Mutating a nanobody against a bacterial DUF4286 domain

The nanobody covered a stretch of beta strands on a bacterial DUF4286 domain-containing protein, along with neighbouring loops and part of a helix. The surface mixes hydrophobic side chains with small polar ones and several glutamates. All structures here were computed, and each verdict rests on a prediction about the interface, with no affinity measured.

Target sequence: MFLFNVTTHLDEAQEAEWLHWMQEEHIPTLLKGDYFNSATLTKVMVEEPMGGVTYTVQYTTDHKAIINGLYDRQAADLEAQLMKKFGSEVLSFKTPLKIIGQY

Starting nanobody: DVQLVESGGGLVQPGGSLRLSCAASGDISGALSLGWYRQAPGKQRELVATINDGYYTKYADSVKGRFTISRDNAKNTVYLQMNSLRPEDTAVYYCNALLPDGIPGVKRYWGQGTLVTVSS

Here is the predicted structure of the unmutated complex.
């Protein structure tokens, strides 16, 4: 079992539109595919002055292929759509994780 | 930890050019955003230009077509080429970097600033 964490930093002015798109379009679209079983969307509660807001989405998956180029190609297409919709000020990075235990 | 040091500021006549450099002490190849901000006396700090990790750029309307941002990850340096300078471009220019800081965090770093004065 793996987690694919996407951390997104954005300006507060874009927050409402980005959240709406994430919840209503982006996350549902990704979950219809075969890669991800579930997603957890969270807001980072620690904020920096002039830093905007930060969110995470943690996707669960059984596919080791999140490290392989196949997912990266699909993610690149979706990131290009994100750039087109929200511009260069919505910033993200991805962290693949392996679940070692749950307690 | 990252330190940012700007250079290349100075006095220039209207219509002149300057190139600002920002040298980073740490690796900025993973930076989500690198940018230049400026603050004129008595005014709020404003965005001038940013470049993200995909090399997409954004410019303030007041500098479009005159200023060009670039990044050189191998040299840990970000640049601002400023052409056709105007008196209203007079400000302290600050380098900025936004980097991942653990999961889920980010951290923003600022330079100390370099003064650009556009005056005859």
């Amino acid at each position: 079992m793996f987690l694919f964490n996407v951390t997104t930093h954005l300006d507060e002015a874009q927050e409402a539109e980005w959240l709406h798109w994430m919840q209503e379009e982006h996350i549902p679209t990704l979950l219809k595919g075969d890669y991800f079983n579930s997603a957890t969307l969270t807001k980072v509660m620690v904020e920096e002055p002039m830093g905007g807001v930060t969110y995470t989405v943690q996707y669960t998956t059984d596919h080791k292929a999140i490290i392989n180029g196949l997912y990266d190609r699909q993610a690149a297409d979706l990131e290009a759509q994100l750039m087109k919709k929200f511009g260069s000020e919505v910033l993200s990075f991805k962290t693949p994780l392996k679940i070692i235990g749950q307690y | 930890d990252v330190q940012l040091v700007e250079s290349g500021g100075g006095l220039v006549q209207p219509g002149g050019s300057l190139r600002l450099s920002c040298a980073a002490s740490g690796d900025i190849s993973g930076a989500l955003s690198l940018g230049w901000y400026r603050q004129a006396p008595g005014k709020q700090r404003e965005l001038v230009a940013t470049i993200n990790d995909g090399y997409y750029t954004k410019y303030a309307d007041s500098v479009k077509g005159r200023f060009t941002i670039s990044r050189d990850n191998a040299k840990n340096t970000v640049y601002l080429q400023m052409n056709s300078l105007r008196p209203e471009d007079t400000a302290v220019y600050y380098c900025n970097a936004l980097l991942p800081d653990g999961i889920p965090g980010v951290k923003r770093y600022w330079g100390q600033g370099t003064l650009v004065t556009v005056s005859s």

Numbering is sequential along each chain, without an antibody scheme. All mutations were in the nanobody, and each round began from the current lead, the best design up to that point.

The first round, S33Q+Y55G, was predicted to strengthen binding. In CDR1, S33 had only packed against the target's L91. Glutamine kept that contact and added a hydrogen bond to the target's E89, plausibly through its longer reach. Position 55 in CDR2 had no stable contact before or after. The pair became the current lead.

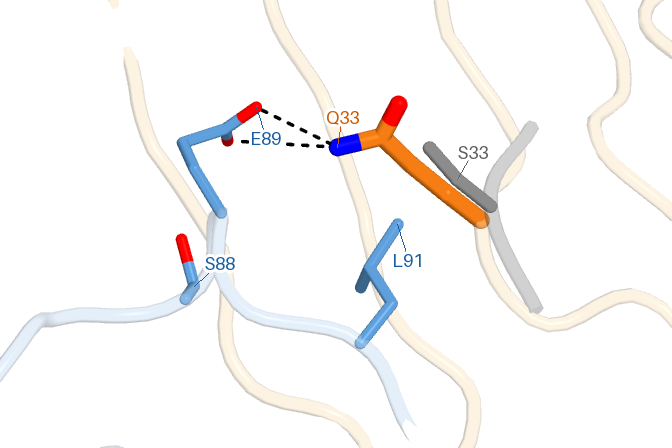
S33Q beside target S88, E89 and L91, with the old side chain gray, the new one orange and target residues blue. Dashes in these pictures mark polar contacts in a single prediction; the discussion ignores those that don't recur across predictions.

Y56L+L98F was predicted to weaken binding severely. Y56 in CDR2 had rested on the target's M83, and L98 in CDR3 on its H9. The variant could not be placed reliably, so losing the ring at one site and adding bulk at the other were both possible causes.

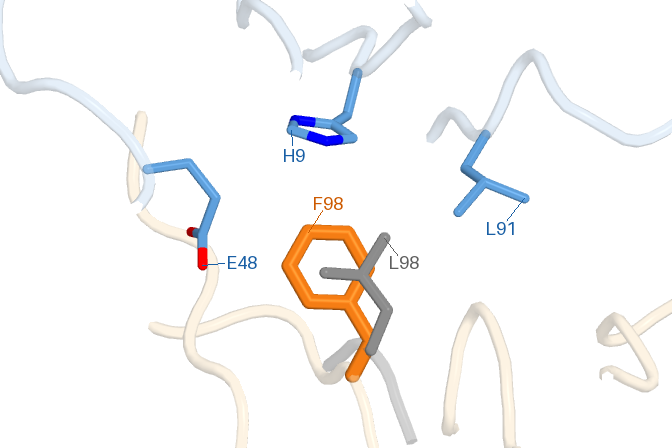
L98F near target H9, E48 and L91.

With G54P+V106A, predicted binding fell sharply. G54 in CDR2 had grazed the target's E79, while V106 in CDR3 had packed on its H9. No dependable model emerged, but proline may have strained the loop and alanine may have covered too little of the histidine.

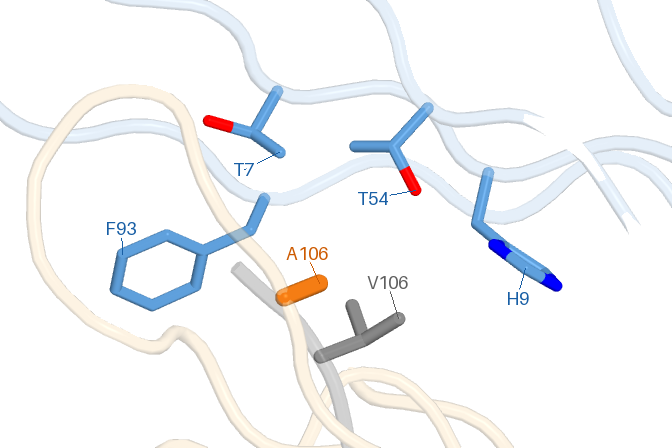
V106A near target T7, H9, T54 and F93.

P100L+V106F was also expected to weaken binding greatly. These CDR3 residues had lain against the target's F93 and H9, respectively, and the mutant had no convincing pose. Larger side chains might have crowded those rings, or the loop might have needed the proline's rigidity.

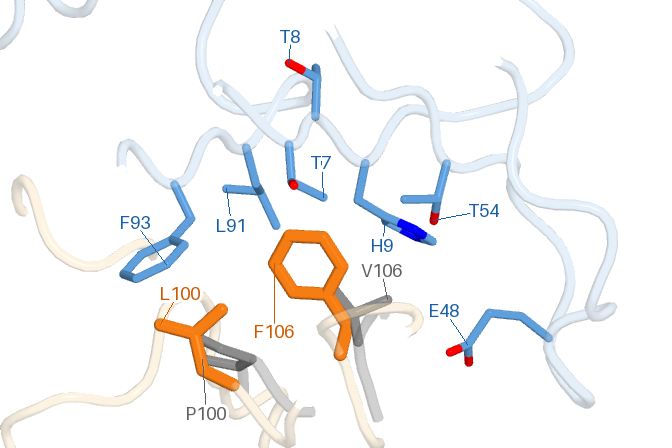
P100L+V106F near target T7, H9, L91 and F93.

L32I+T50I brought a large predicted loss of binding. L32 in CDR1 had packed on the target's L91 and F93, and T50 in CDR2 had hydrogen-bonded to its E89. The new placement was uncertain, though isoleucine branches closer to the backbone than leucine and lacks threonine's hydroxyl.

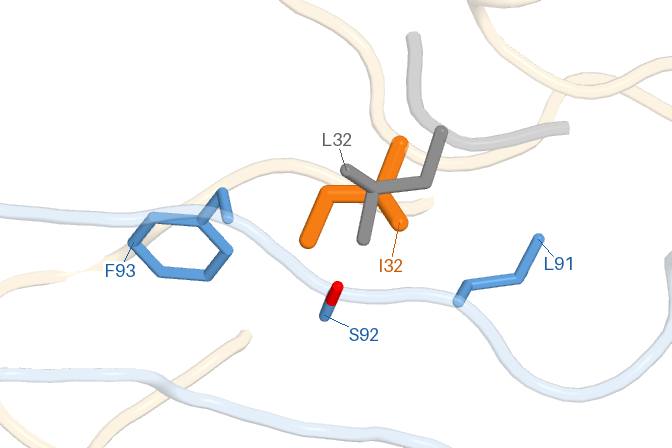
L32I beside target L91, S92 and F93.

G30S+G105L was predicted to strengthen binding and became the current lead. Position 30 in CDR1 had no lasting contact either way. In CDR3, G105 had brushed the target's F93, and leucine brushed its V44 as well. Such light contacts explained little, although replacing two glycines could have steadied the loops.

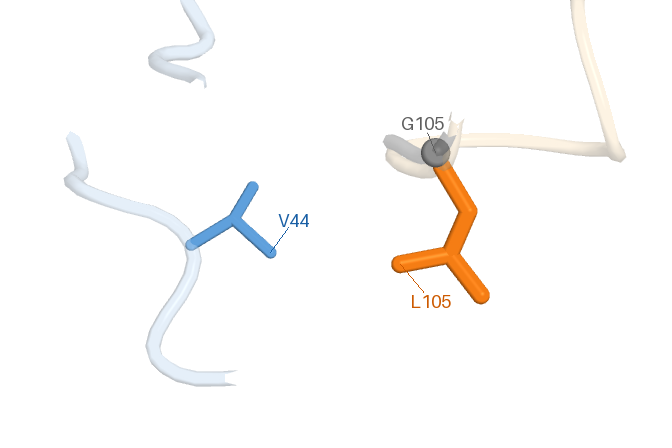
G105L near target V44.

For L32P+G102D, the prediction was much weaker binding. L32 had covered the target's L91 and F93, and G102 in CDR3 had just reached that same phenylalanine. No trustworthy pose remained. Proline may have distorted CDR1, and aspartate may have put a charge beside a hydrophobic patch.

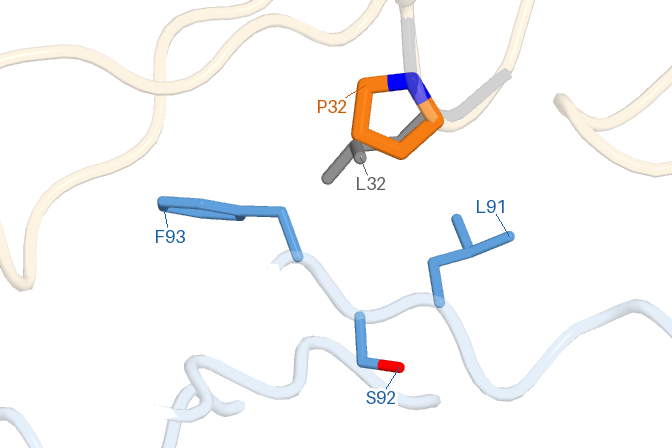
L32P laid onto the earlier design's pose, beside target L91, S92 and F93.

P104I+V106P was predicted to weaken binding. Position 104 in CDR3 traded packing on the target's V44 and T56 for a backbone hydrogen bond to its T7, while position 106 shifted from the target's H9 to F93. Elsewhere, the nanobody's Y37, Y56 and K58 gained contacts with the target's M50, S88 and D11, respectively. However, L32 left the target's L91, and Q33 and T50 lost their bonds to its E89, suggesting an unfavorable shift of the whole interface.

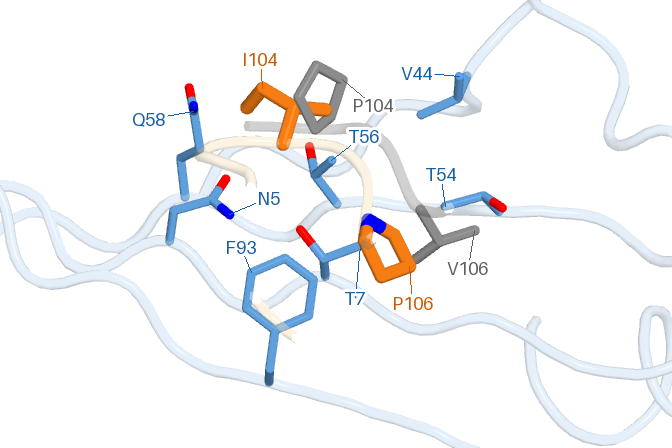
P104I+V106P near target N5, T7, V44, T56 and F93.

L32V+P104K weakened predicted binding substantially. V32 still packed on the target's L91 and F93, whereas K104 kept its T56 but lost V44. The nanobody's I103 gained backbone hydrogen bonds to the target's N5 and T7, and K58 formed a salt bridge with its E89. These apparently did not offset the loss of bonds from Q33 and T50 to that glutamate, and from N52 to the target's S88 backbone.

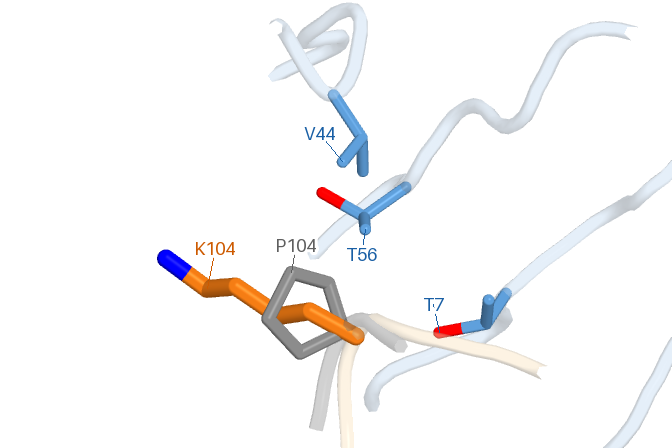
P104K near target T7, V44 and T56.

Q33N+G102S was predicted to weaken binding markedly. Q33 had engaged the target's E89 and L91, and G102 had skimmed its F93. The model was too uncertain to show new contacts, but asparagine may have been too short, or position 102 may have lacked room for a side chain.

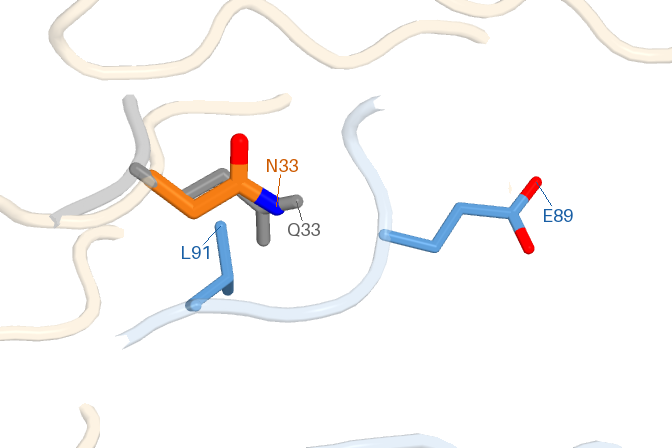
Q33N beside target E89 and L91.

Weaker binding was predicted for N52G+D53S, both in CDR2. Glycine lost N52's hydrogen bond to the target's S88 backbone, and position 53 moved from grazing the target's S92 to grazing its E79. L32 gained packing on that S92, and K58 a salt bridge to the target's E89, but Q33 and T50 again lost their bonds to the glutamate. N52 may have helped hold this side in place.

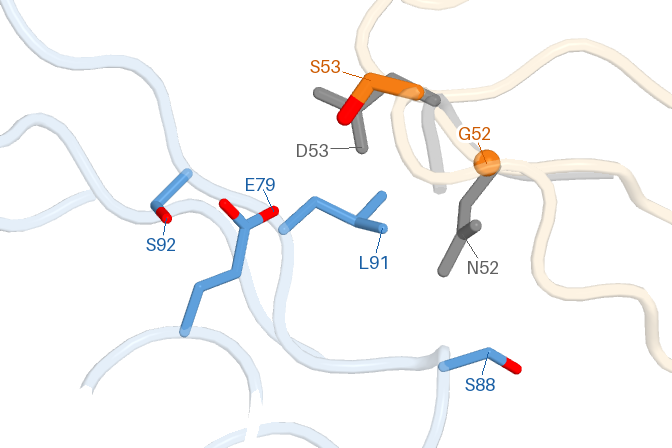
N52G+D53S near target E79, S88, L91 and S92.

L32Y+I103V gave a steep drop in predicted binding. L32 had sat on the target's L91 and F93, and I103 in CDR3 on its N5, T95 and L97. Without a credible pose, a bulky tyrosine could not be separated from a shortened side chain at 103 as the cause.

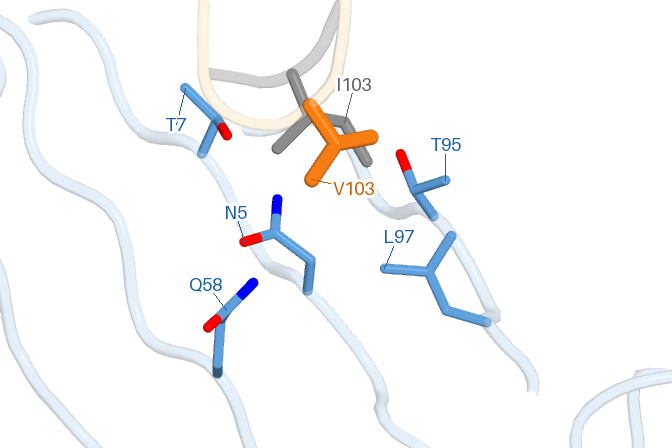
I103V near target N5, T7, T95 and L97.

G55Y+L105G, which restored two starting residues, was predicted to weaken binding. Y55 made no stable contact, and G105 lost the light touch on the target's V44 while keeping that on F93. The contacts barely accounted for this, but the result supported keeping at least one of the earlier mutations.

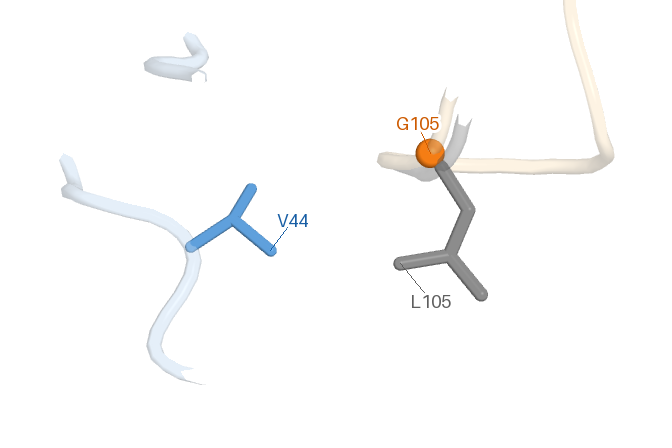
L105G near target V44.

I103V+P104I was predicted to strengthen binding greatly and became the current lead. V103 retained packing on the target's N5, T95 and L97 and added backbone hydrogen bonds to N5 and T7. I104 gave up the target's V44, kept T56, and formed its own backbone bond to T7. Unlike proline, isoleucine has a backbone NH, and both new residues favor extended conformations, so CDR3 may have paired with the target strand. Each mutation had fared poorly with another partner, which cast suspicion on L32Y and V106P.

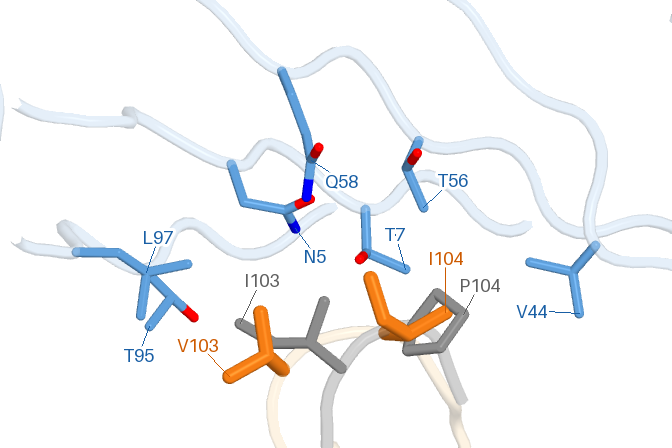
I103V+P104I near target N5, T7, V44, T56, T95 and L97.

V103T+I104P was predicted to weaken binding considerably. The backbone bonds to the target's N5 and T7 disappeared, and T103 only packed on and hydrogen-bonded to its T95. P104 regained the target's V44 alongside T56, while the nanobody's R108 left the target's M50. A new side-chain bond seemed a poor exchange for the backbone pairing and hydrophobic packing.

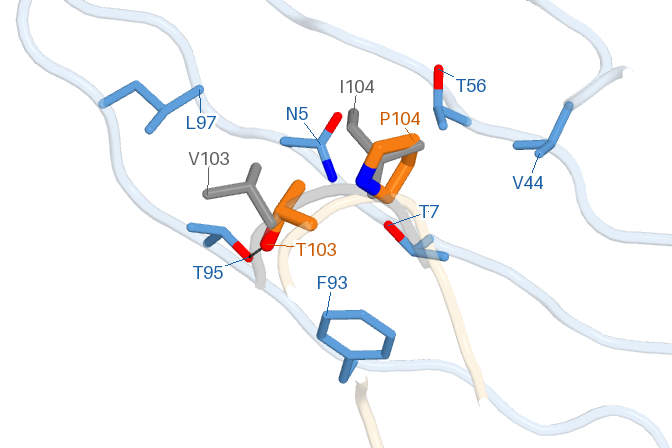
V103T+I104P near target N5, T7, V44, T56 and T95.

L98F+L105V lowered predicted binding. F98 kept the target's H9 and added L91, V105 brushed the target's V44 and F93 as leucine had, and V106 gained packing on that F93. The contacts did not explain the decline, since more packing accompanied a worse result.

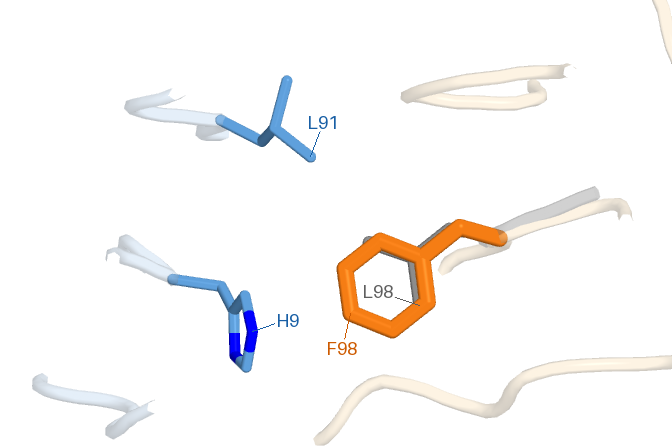
L98F beside target H9 and L91.

S29D+G55F left predicted binding essentially unchanged and was not kept. Neither position 29 in CDR1 nor position 55 held a stable contact before or after. This tolerance of a ring at 55 hinted that the earlier cost of G55Y+L105G came from position 105.

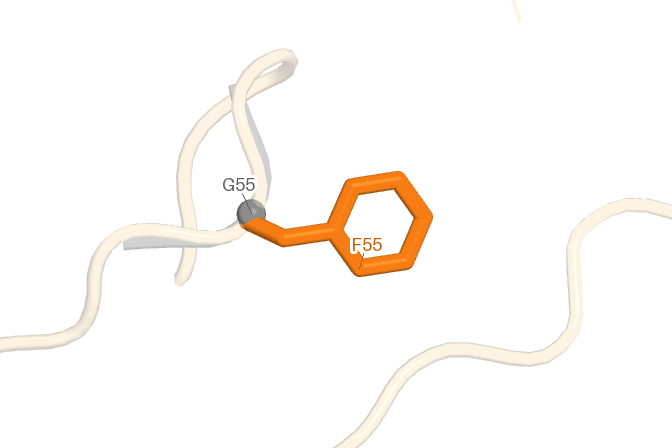
G55F, with no target residue close enough to be drawn.

With L32F+G54N, binding was predicted to weaken sharply. In the current lead, L32 packed on the target's L91 and F93, and G54 made a backbone hydrogen bond to its E79. The variant had no reliable placement. The ring may have fitted poorly, or the CDR2 turn may have needed glycine's flexibility.

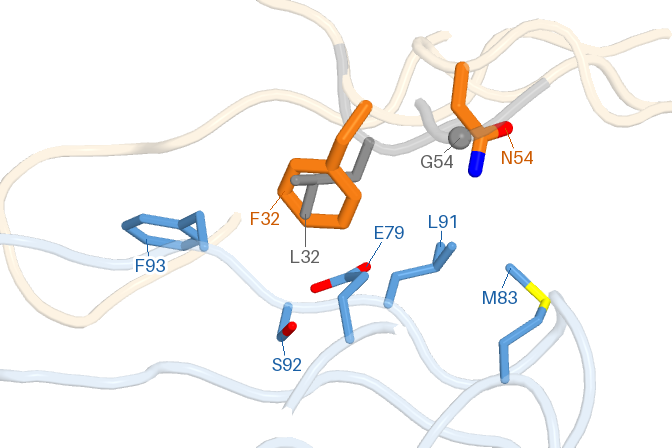
L32F+G54N near target E79, M83, L91, S92 and F93.

L32N+V103D produced a large fall in predicted binding. It put an amide in place of the leucine on the target's L91 and F93, and a charge in place of the valine on its N5, T95 and L97. No credible pose was found, and both groups would probably be costly to bury there.

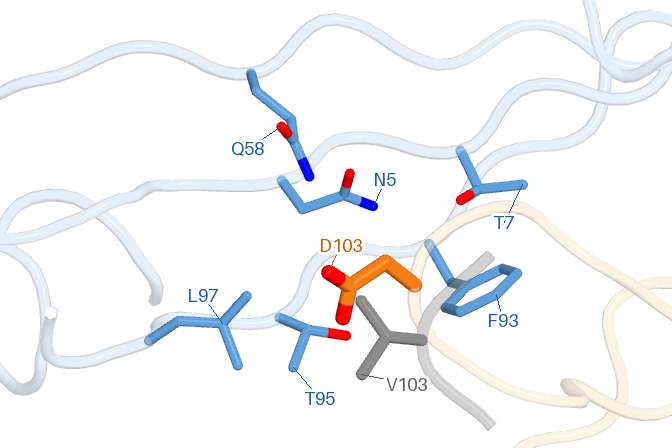
V103D laid onto the earlier design's pose, near target N5, T7, F93, T95 and L97.

The best design overall carried G30S+S33Q+Y55G+I103V+P104I+G105L. It was predicted to bind much more strongly than the start, with moderate confidence in the modelled interface.

Final nanobody: DVQLVESGGGLVQPGGSLRLSCAASGDISSALQLGWYRQAPGKQRELVATINDGGYTKYADSVKGRFTISRDNAKNTVYLQMNSLRPEDTAVYYCNALLPDGVILVKRYWGQGTLVTVSS

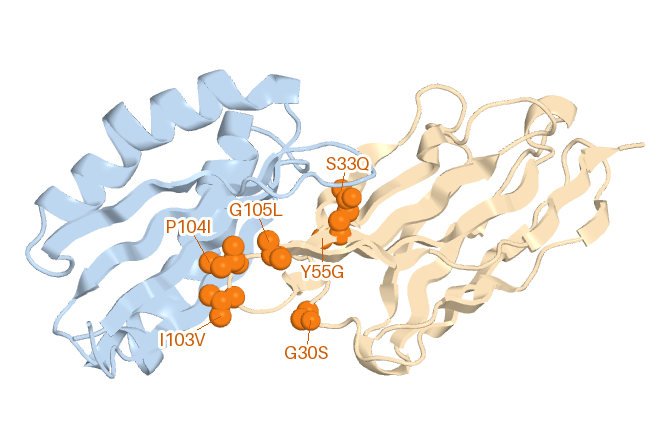
The final complex, with the target pale blue, the nanobody pale orange and side chains that differ from the start as orange spheres.

The predictions favored a CDR3 with branched hydrophobic residues at 103 and 104, bonding through its backbone to the target's N5 and T7 and packing on its T56, T95 and L97. Around this, they favored L98 and V106 on the target's H9, and P100 and L32 on its F93, with L32 also covering L91. On the polar side, they kept Q33 reaching the target's E89, N52 bonded to its S88 backbone and G54 to its E79, with Y56 nearby on its M83. Leucine was the preferred residue at 105, despite its light contacts.

They argued against replacing L32, G54, G102 or V106, against polar or charged residues at 103, and against proline or lysine at 104. Positions 29 and 55 looked more forgiving. Because every round changed two residues, these preferences remained inferences from pairs.